# Fitting an antibody to a bacteriocin immunity protein

How does an antibody grip a surface that mixes aromatic rings with charged and polar groups? Rings favor close nonpolar packing, while their polar neighbors need partners to replace the water they lose. This largely helical site, on a bacteriocin immunity protein from Weissella ceti, poses both problems.

Target sequence: MKTEDVLTLIQESALGLDTKQYPNLAQIFITFYAEKDKNIQGALARLNYALGQYQWDNQFKGPDFISKIRLSIKQVQNVRHGVGMSAAMLPIWFGH

Starting antibody Fv: VH: EVQLVESGGGLVQPGGSLRLSCATSGFKFSEHYMSWVRQPPGKALEWLGFILPESNFDTTEYSASVKGRFSISRDNSQSILYLQMNTLRAEDSATYYCARIDNPIFEFAYWGQGTSVTVSS VL: DIVMTQSPSSLAVSAGEKVTMSCKSSQSLYNSKKKKNYLAWYQQKPGQSPKLLIYWASTRYSGVPDRFTGSGSGTDFTLTINGVQAEDLAVYYCKQTLYAFTFGGGTKLELK

Co-folded model of the target and the binder:
Amino acid sequence: MKTEDVLTLIQESALGLDTKQYPNLAQIFITFYAEKDKNIQGALARLNYALGQYQWDNQFKGPDFISKIRLSIKQVQNVRHGVGMSAAMLPIWFGH
Amino acid sequence: EVQLVESGGGLVQPGGSLRLSCATSGFKFSEHYMSWVRQPPGKALEWLGFILPESNFDTTEYSASVKGRFSISRDNSQSILYLQMNTLRAEDSATYYCARIDNPIFEFAYWGQGTSVTVSS
Amino acid sequence: DIVMTQSPSSLAVSAGEKVTMSCKSSQSLYNSKKKKNYLAWYQQKPGQSPKLLIYWASTRYSGVPDRFTGSGSGTDFTLTINGVQAEDLAVYYCKQTLYAFTFGGGTKLELK
């Protein structure tokens, strides 16, 4: 799965979100889109972390796309991170 | 009636692997969060991880103590929960329980009887 | 990880006595949005699997006798047994449910 495929999944999920029902999740997506153009791999790592915290805060209840996004980010970031991306040189981005 | 029955425990050498099973009945298995919890002899309970329902793509969460060595999976068609344990150590010796996590309370309301694992050279 | 500390590690009482035991967490278990303390108590009788007694710090699980009372908030929690019976011989564990479940070390209750 490529970064572009993950971005498509995020956009489809965010566009389909009922923001009145899920205001905290909407804010998580807003934060991601504010950051992604500066450092996409860092923004994906922070999104993954924020979605994980959202899941724990809500006892893993919520839209099913949350688990799908998190799985997809892990797949992109676990597979051959070292080539062409400085994010693989910054392990502190996965700290917590 | 909800039933959870663990099996597959036994004696294994350090560095070895073992797969535990939890056969379930009396509820819609694929719709439930399922967990593994262990207890060393005479010691406290320790949560190992849980697996989310099929609607959440069977994704998993692990405790820091076992992440990378243990793997939780499920067979939703047979209603069986699994724990794959790799690179076993003496401190992994325990009774291993499967448990159903019940909502909305998000607590372990149903437990199996446990299966014993001894890691010894 | 959220560290759960239970005290005392063991105690012995006569039947009919009131018993209290303590559970302290390394951080607050209070969720202000849900207005819940994510703290549970489990009972494990000798040779048996654990059983859920209390969730959200003070709510008794279905079928749990009234003599079991949970109290406390934030980081300090108490389980009280009012009029201990022989069947209450067990180890009692607290568990936090806020993040990455952790259990306390347990309090063993014995009857004299």

Every structure and binding verdict here comes from computation, not experiment. H: and L: mark the antibody's heavy and light chains, each numbered sequentially; unprefixed residues belong to the target. Each design is built on, and compared with, the best so far: the working design.

## What does L:F101→W do?

L:F101, in CDR-L3, packs against W56. Enlarging its ring is predicted to weaken binding. Tryptophan still meets W56, and the L:T97 backbone gains a hydrogen bond to Q59, so the contacts leave the setback unexplained.

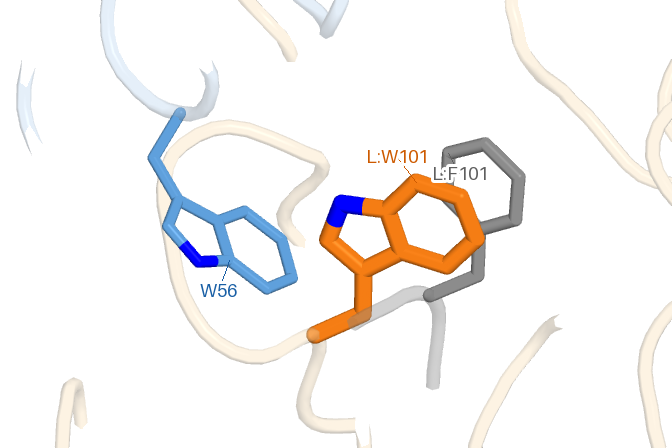
L:F101→W beside W56, with the old side chain gray, the new one orange and target residues blue. Each close-up shows one of several predicted models, with close polar atoms joined by dashes; the text counts only contacts that most of the models share.

## How does H:F50→L fare?

H:F50, in CDR-H2, lies against both W56 and F60. With leucine, predicted affinity is about the same, and the starting design stays. Leucine keeps only the W56 contact, perhaps because other residues already cover F60.

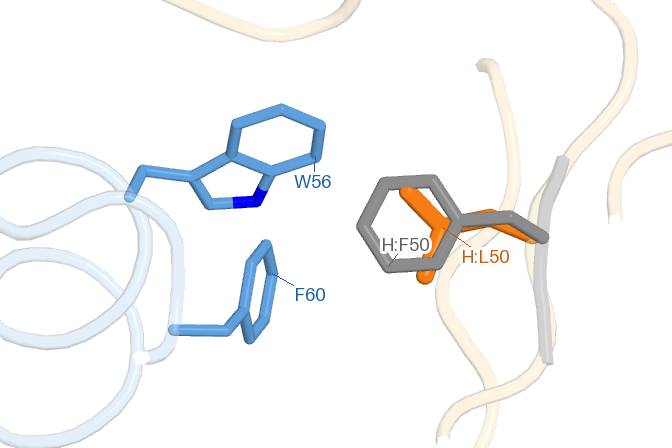
H:F50→L with W56 and F60, the old binder overlaid on the new pose.

## What follows from H:N56→S and L:Y99→F?

H:N56 hydrogen-bonds to S67, and L:Y99 rests on W56. The pair leaves predicted binding essentially unchanged and is not kept. Serine only grazes D64 and S67, while phenylalanine still meets W56. Neither the original hydrogen bond nor the tyrosine hydroxyl seems essential.

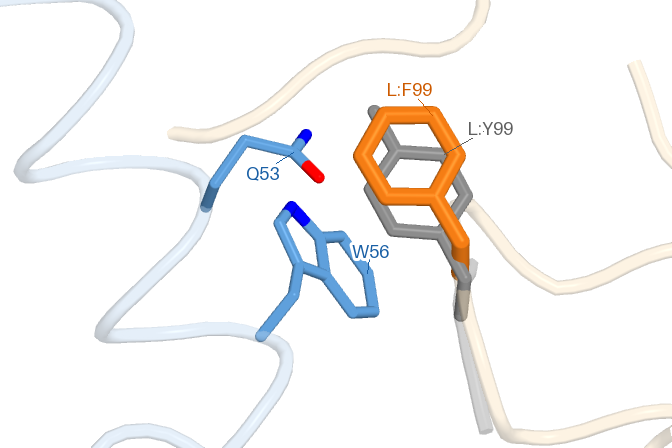
L:Y99→F near Q53 and W56.

## What about H:N56→Q?

This change lengthens the side chain bonded to S67 by one carbon. It is predicted to strengthen binding and becomes the working design. Glutamine hydrogen-bonds to both D64 and S67 and packs against S67, so the extra reach probably positions its amide better.

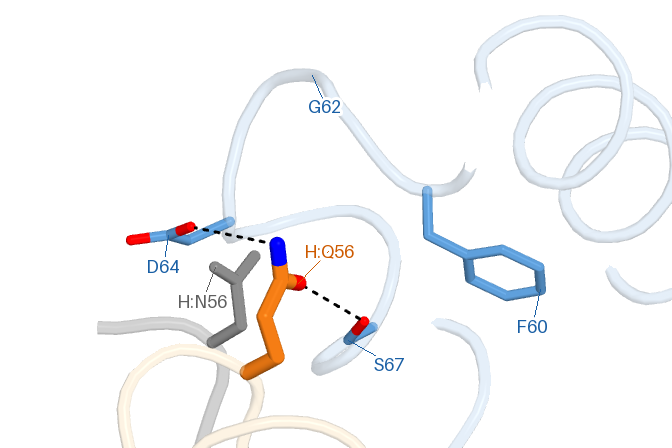
H:N56→Q among F60, G62, D64 and S67.

## How does the site respond to H:F106→Y?

H:F106, in CDR-H3, sits against Q59 and F60. Adding a hydroxyl is predicted to impair binding severely. The variant has no reliable binding geometry; the hydroxyl may lack room or a polar partner.

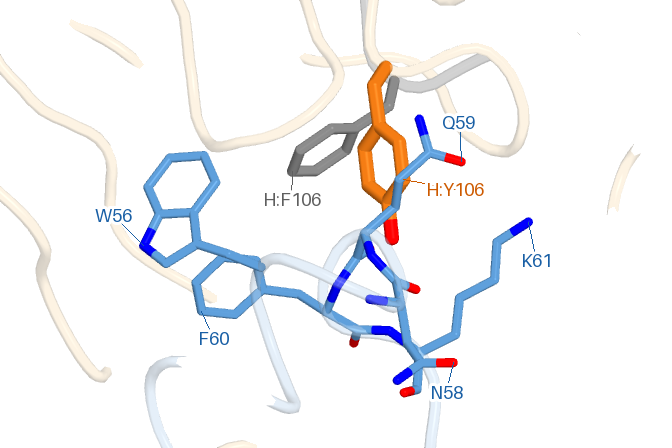
H:F106→Y overlaid on the earlier pose, near W56, Q59 and F60.

## What does L:F101→I do?

The ring against W56 now becomes a branched aliphatic group. Predicted affinity falls. Isoleucine still touches W56, L:N31 gains a hydrogen bond to the D57 backbone, and L:Y99 reaches Q53. A flat ring may suit W56 better, though tryptophan's earlier result shows that aromaticity is not enough.

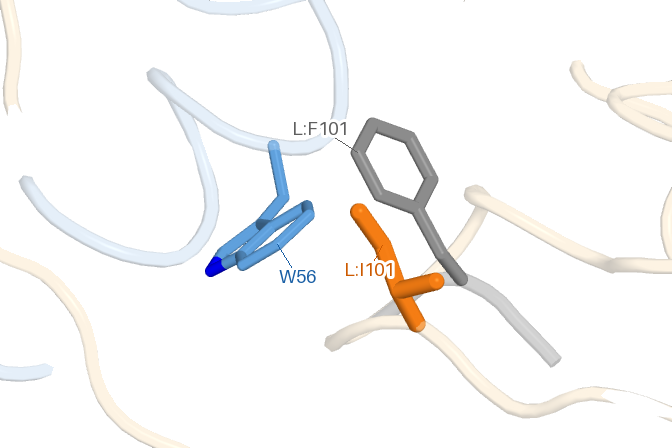
L:F101→I beside W56.

## How do H:F57→Y, H:I105→T and L:Y99→R combine?

H:F57 lies against S67 and K68, H:I105 skims Q59, and L:Y99 contacts W56. The calculation favors the trio, and all three enter the working design.

L:R99 forms a salt bridge with D57, while the two new heavy-chain residues keep their predecessors' contacts. H:E61 and L:A100 gain packing on W56, and H:F106 loses F60. Charge pairing is a plausible explanation, but no change is tested alone.

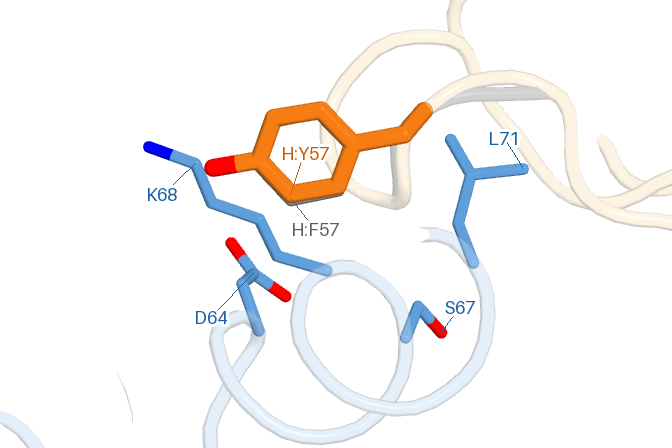
H:F57→Y near D64, S67, K68 and L71, the old binder overlaid on the new pose.

## What comes of H:E54→K, H:Y57→F and H:F106→M?

H:E54 has no lasting target contact, H:Y57 rests on S67 and K68, and H:F106 meets Q59. Predicted affinity is far lower, with no dependable model of the complex. Phenylalanine has already served at H:57, which points suspicion toward the charge reversal or the lost H:106 ring.

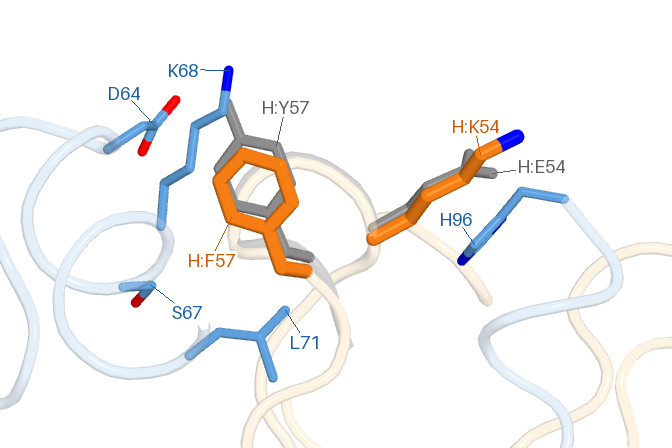
H:Y57→F and H:E54→K overlaid on the earlier pose, with D64, S67, K68 and L71.

## What about H:E54→N, H:Q56→E and H:Y57→M?

H:E54 lacks a steady partner, H:Q56 now bonds to S67 and the F60 backbone, and H:Y57 covers S67 and K68. The calculation strongly disfavors this combination, and its placement is uncertain. Glutamate cannot donate hydrogen bonds as glutamine does and might repel D64, but the other changes could also contribute.

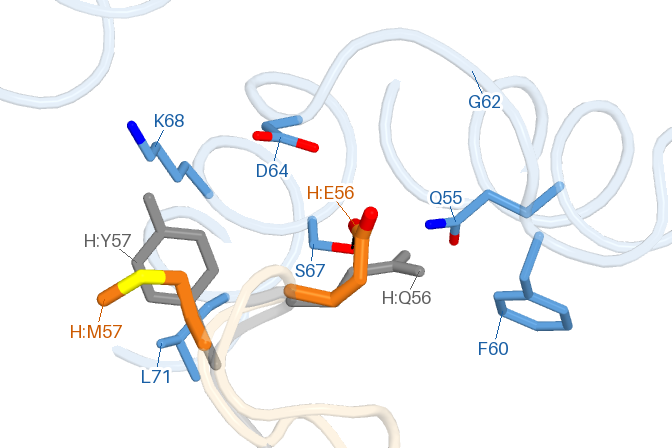
H:Q56→E and H:Y57→M around F60, D64, S67 and K68.

## How do H:F50→W and H:L52→F fare?

Both original residues touch F60, and H:F50 also meets W56. Enlarging them together is predicted to weaken binding sharply. No trustworthy pose emerges, possibly because two bulkier neighbors overcrowd the space around F60.

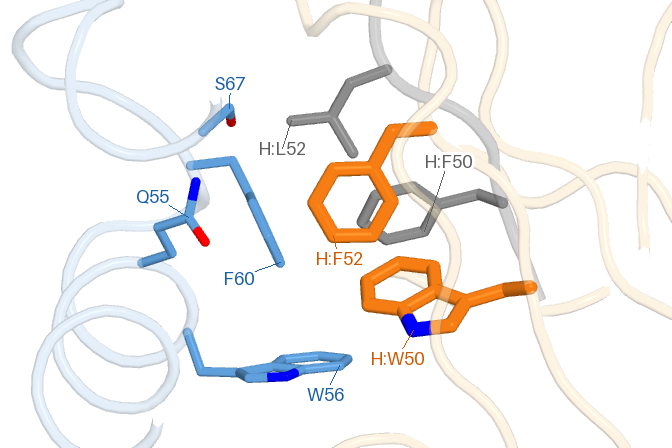
H:F50→W and H:L52→F beside W56 and F60.

## What do H:S55→K and L:N31→K do?

H:S55 and L:N31 only brush the acidic D64 and D57, respectively. Predicted affinity holds roughly steady, so the working design stands.

Neither lysine forms a salt bridge, and both remain peripheral. The pose shifts: H:F106 regains F60 and L:Y38 bonds to Q59, while H:Q56 loses its S67 bond and L:A100 leaves W56. These exchanges may cancel.

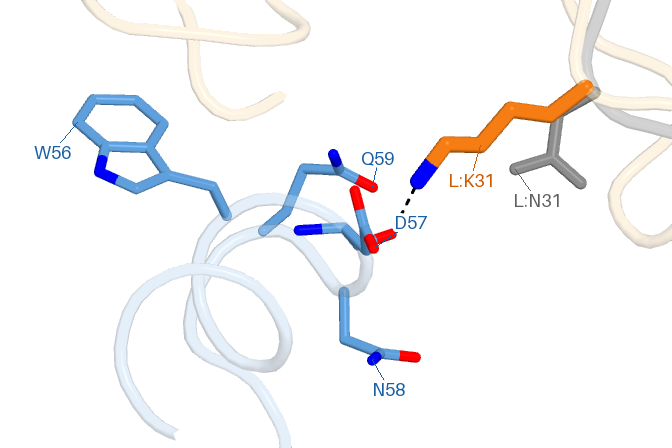
L:N31→K near W56, D57, N58 and Q59.

## What follows from H:L52→D, H:S55→A and L:Y38→I?

H:L52 packs against F60, H:S55 grazes D64, and L:Y38, in CDR-L1, leans on Q59. Predicted affinity falls steeply, and the binder cannot be placed with confidence. A carboxylate against F60 is probably costly, as losing the tyrosine may be, but their effects cannot be separated.

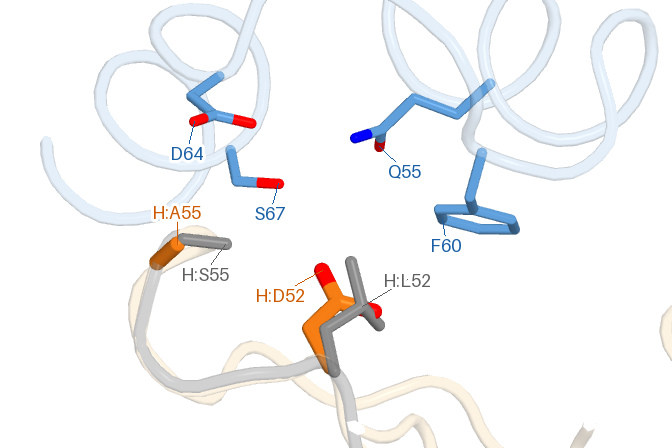
H:L52→D and H:S55→A overlaid on the earlier pose, near F60, D64 and S67.

## How do L:T97→D and L:F101→W combine?

The L:T97 backbone bonds to Q59, and L:F101 sits against W56. Together the changes are predicted to improve binding, and both join the working design.

Tryptophan packs on W56, which aspartate barely reaches. H:F106 recovers F60, L:N31 bonds to the D57 backbone, and L:K34 meets N58. H:Q56 gives up its F60 backbone bond, and L:A100 its W56 packing. Since L:F101→W alone was disfavored in the starting design, its value probably depends on L:D97, the changes adopted since, or both.

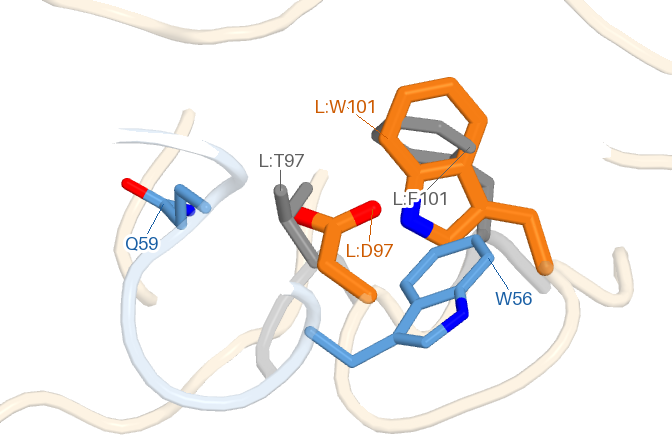
L:F101→W and L:T97→D with W56 and Q59.

## What about H:S55→T and H:Y57→R?

H:S55 sits at the fringe of D64, and H:Y57 lies along S67 and K68. Predicted affinity is lower. Threonine stays marginal, while arginine packs on K68 and L71, bringing its positive charge close to the lysine's. Repulsion is a likely contributor.

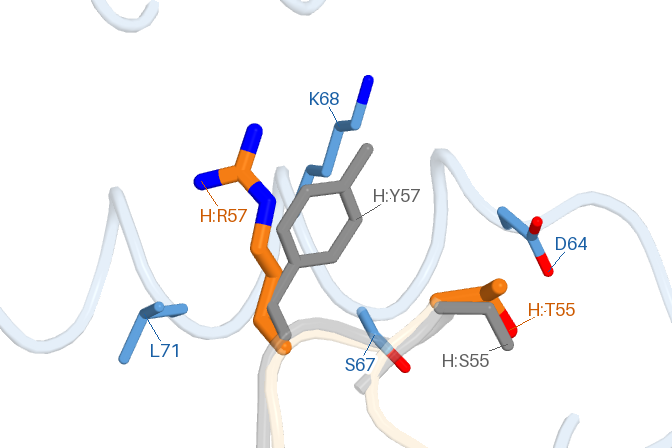
H:Y57→R and H:S55→T near D64, S67, K68 and L71.

## What comes of L:Y38→N and L:A100→S?

L:Y38 now bonds to the D57 backbone and packs against D57 and Q59; L:A100 just brushes W56. The pair is predicted to impair binding greatly.

Asparagine keeps only a hydrogen bond to Q59, and serine remains peripheral. L:K34 also loses its packing on N58, and L:R99 on W56. The missing tyrosine is the likelier cause, as asparagine cannot match its reach or surface.

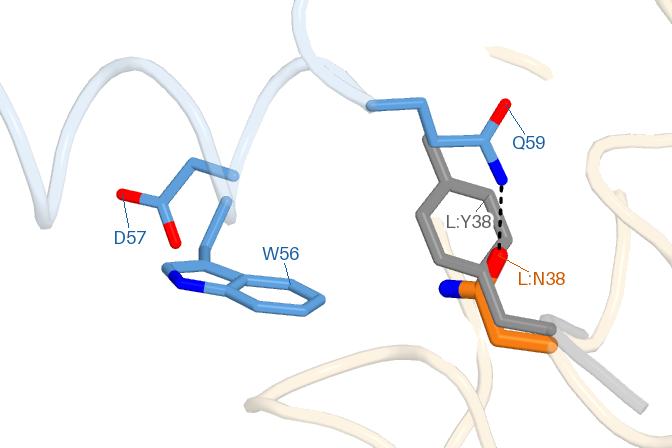
L:Y38→N beside W56, D57 and Q59.

## How do H:S55→L, H:P104→R and L:D97→N fare?

All three original residues make glancing contacts: H:S55 with D64, H:P104 with Q59 and K61, and L:D97 with W56. The calculation disfavors the set.

Leucine and arginine hardly engage the target. The L:N97 and H:N103 backbones gain bonds to Q59 and K61, respectively, but L:Y38 loses its D57 backbone bond, L:K34 leaves N58, and L:R99 stops packing on W56. Those losses may outweigh the gains.

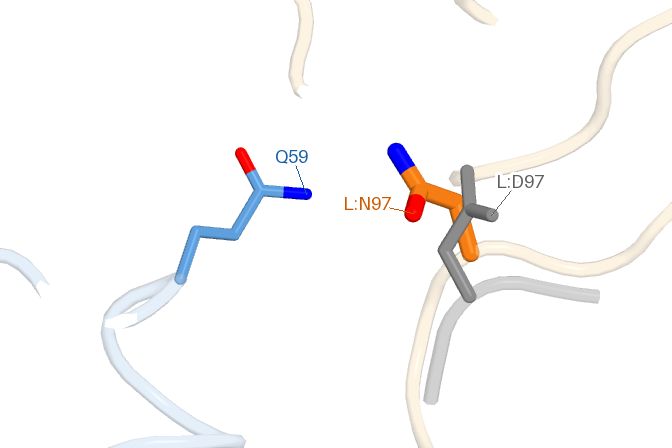
L:D97→N beside Q59.

## What this target wants

The best design carries H:N56→Q, H:F57→Y, H:I105→T, L:T97→D, L:Y99→R and L:F101→W. Its modelled interface is confident, and its predicted affinity is far higher than at the start.

Final sequence: VH: EVQLVESGGGLVQPGGSLRLSCATSGFKFSEHYMSWVRQPPGKALEWLGFILPESQYDTTEYSASVKGRFSISRDNSQSILYLQMNTLRAEDSATYYCARIDNPTFEFAYWGQGTSVTVSS VL: DIVMTQSPSSLAVSAGEKVTMSCKSSQSLYNSKKKKNYLAWYQQKPGQSPKLLIYWASTRYSGVPDRFTGSGSGTDFTLTINGVQAEDLAVYYCKQDLRAWTFGGGTKLELK

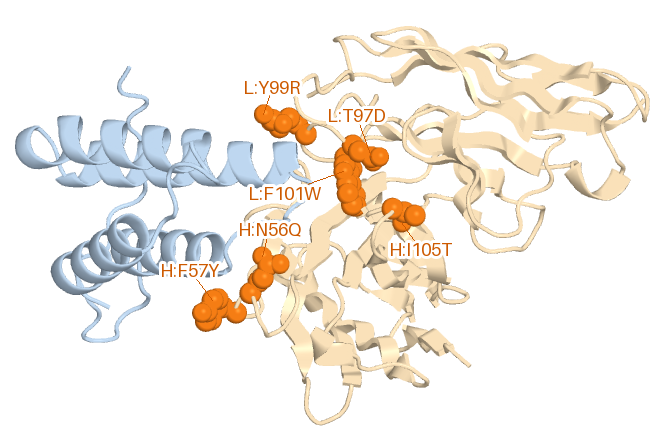
The final complex, with the target pale blue, the binder pale orange and changed side chains as orange spheres.

The predictions favor a fitted, largely nonpolar cradle for W56 and F60. H:W47, H:F50 and L:W101 pack against W56, while H:Y33, H:F50, H:L52 and H:F106 surround F60, with H:Y33 also bonding to its backbone. H:50 tolerates leucine, and tryptophan at L:101 is favored only alongside other changes.

Around that core, the models favor glutamine at H:56 reaching S67, an uncharged ring at H:57 beside K68, and tyrosine at L:38 against D57 and Q59. L:R99 pairs with D57, and the untested H:E61 pairs with R70.

The calculations argue most directly against tyrosine at H:106. Combined changes also caution against enlarging H:50 and H:52 together, placing a charge against F60, bringing arginine near K68, or shrinking L:Y38.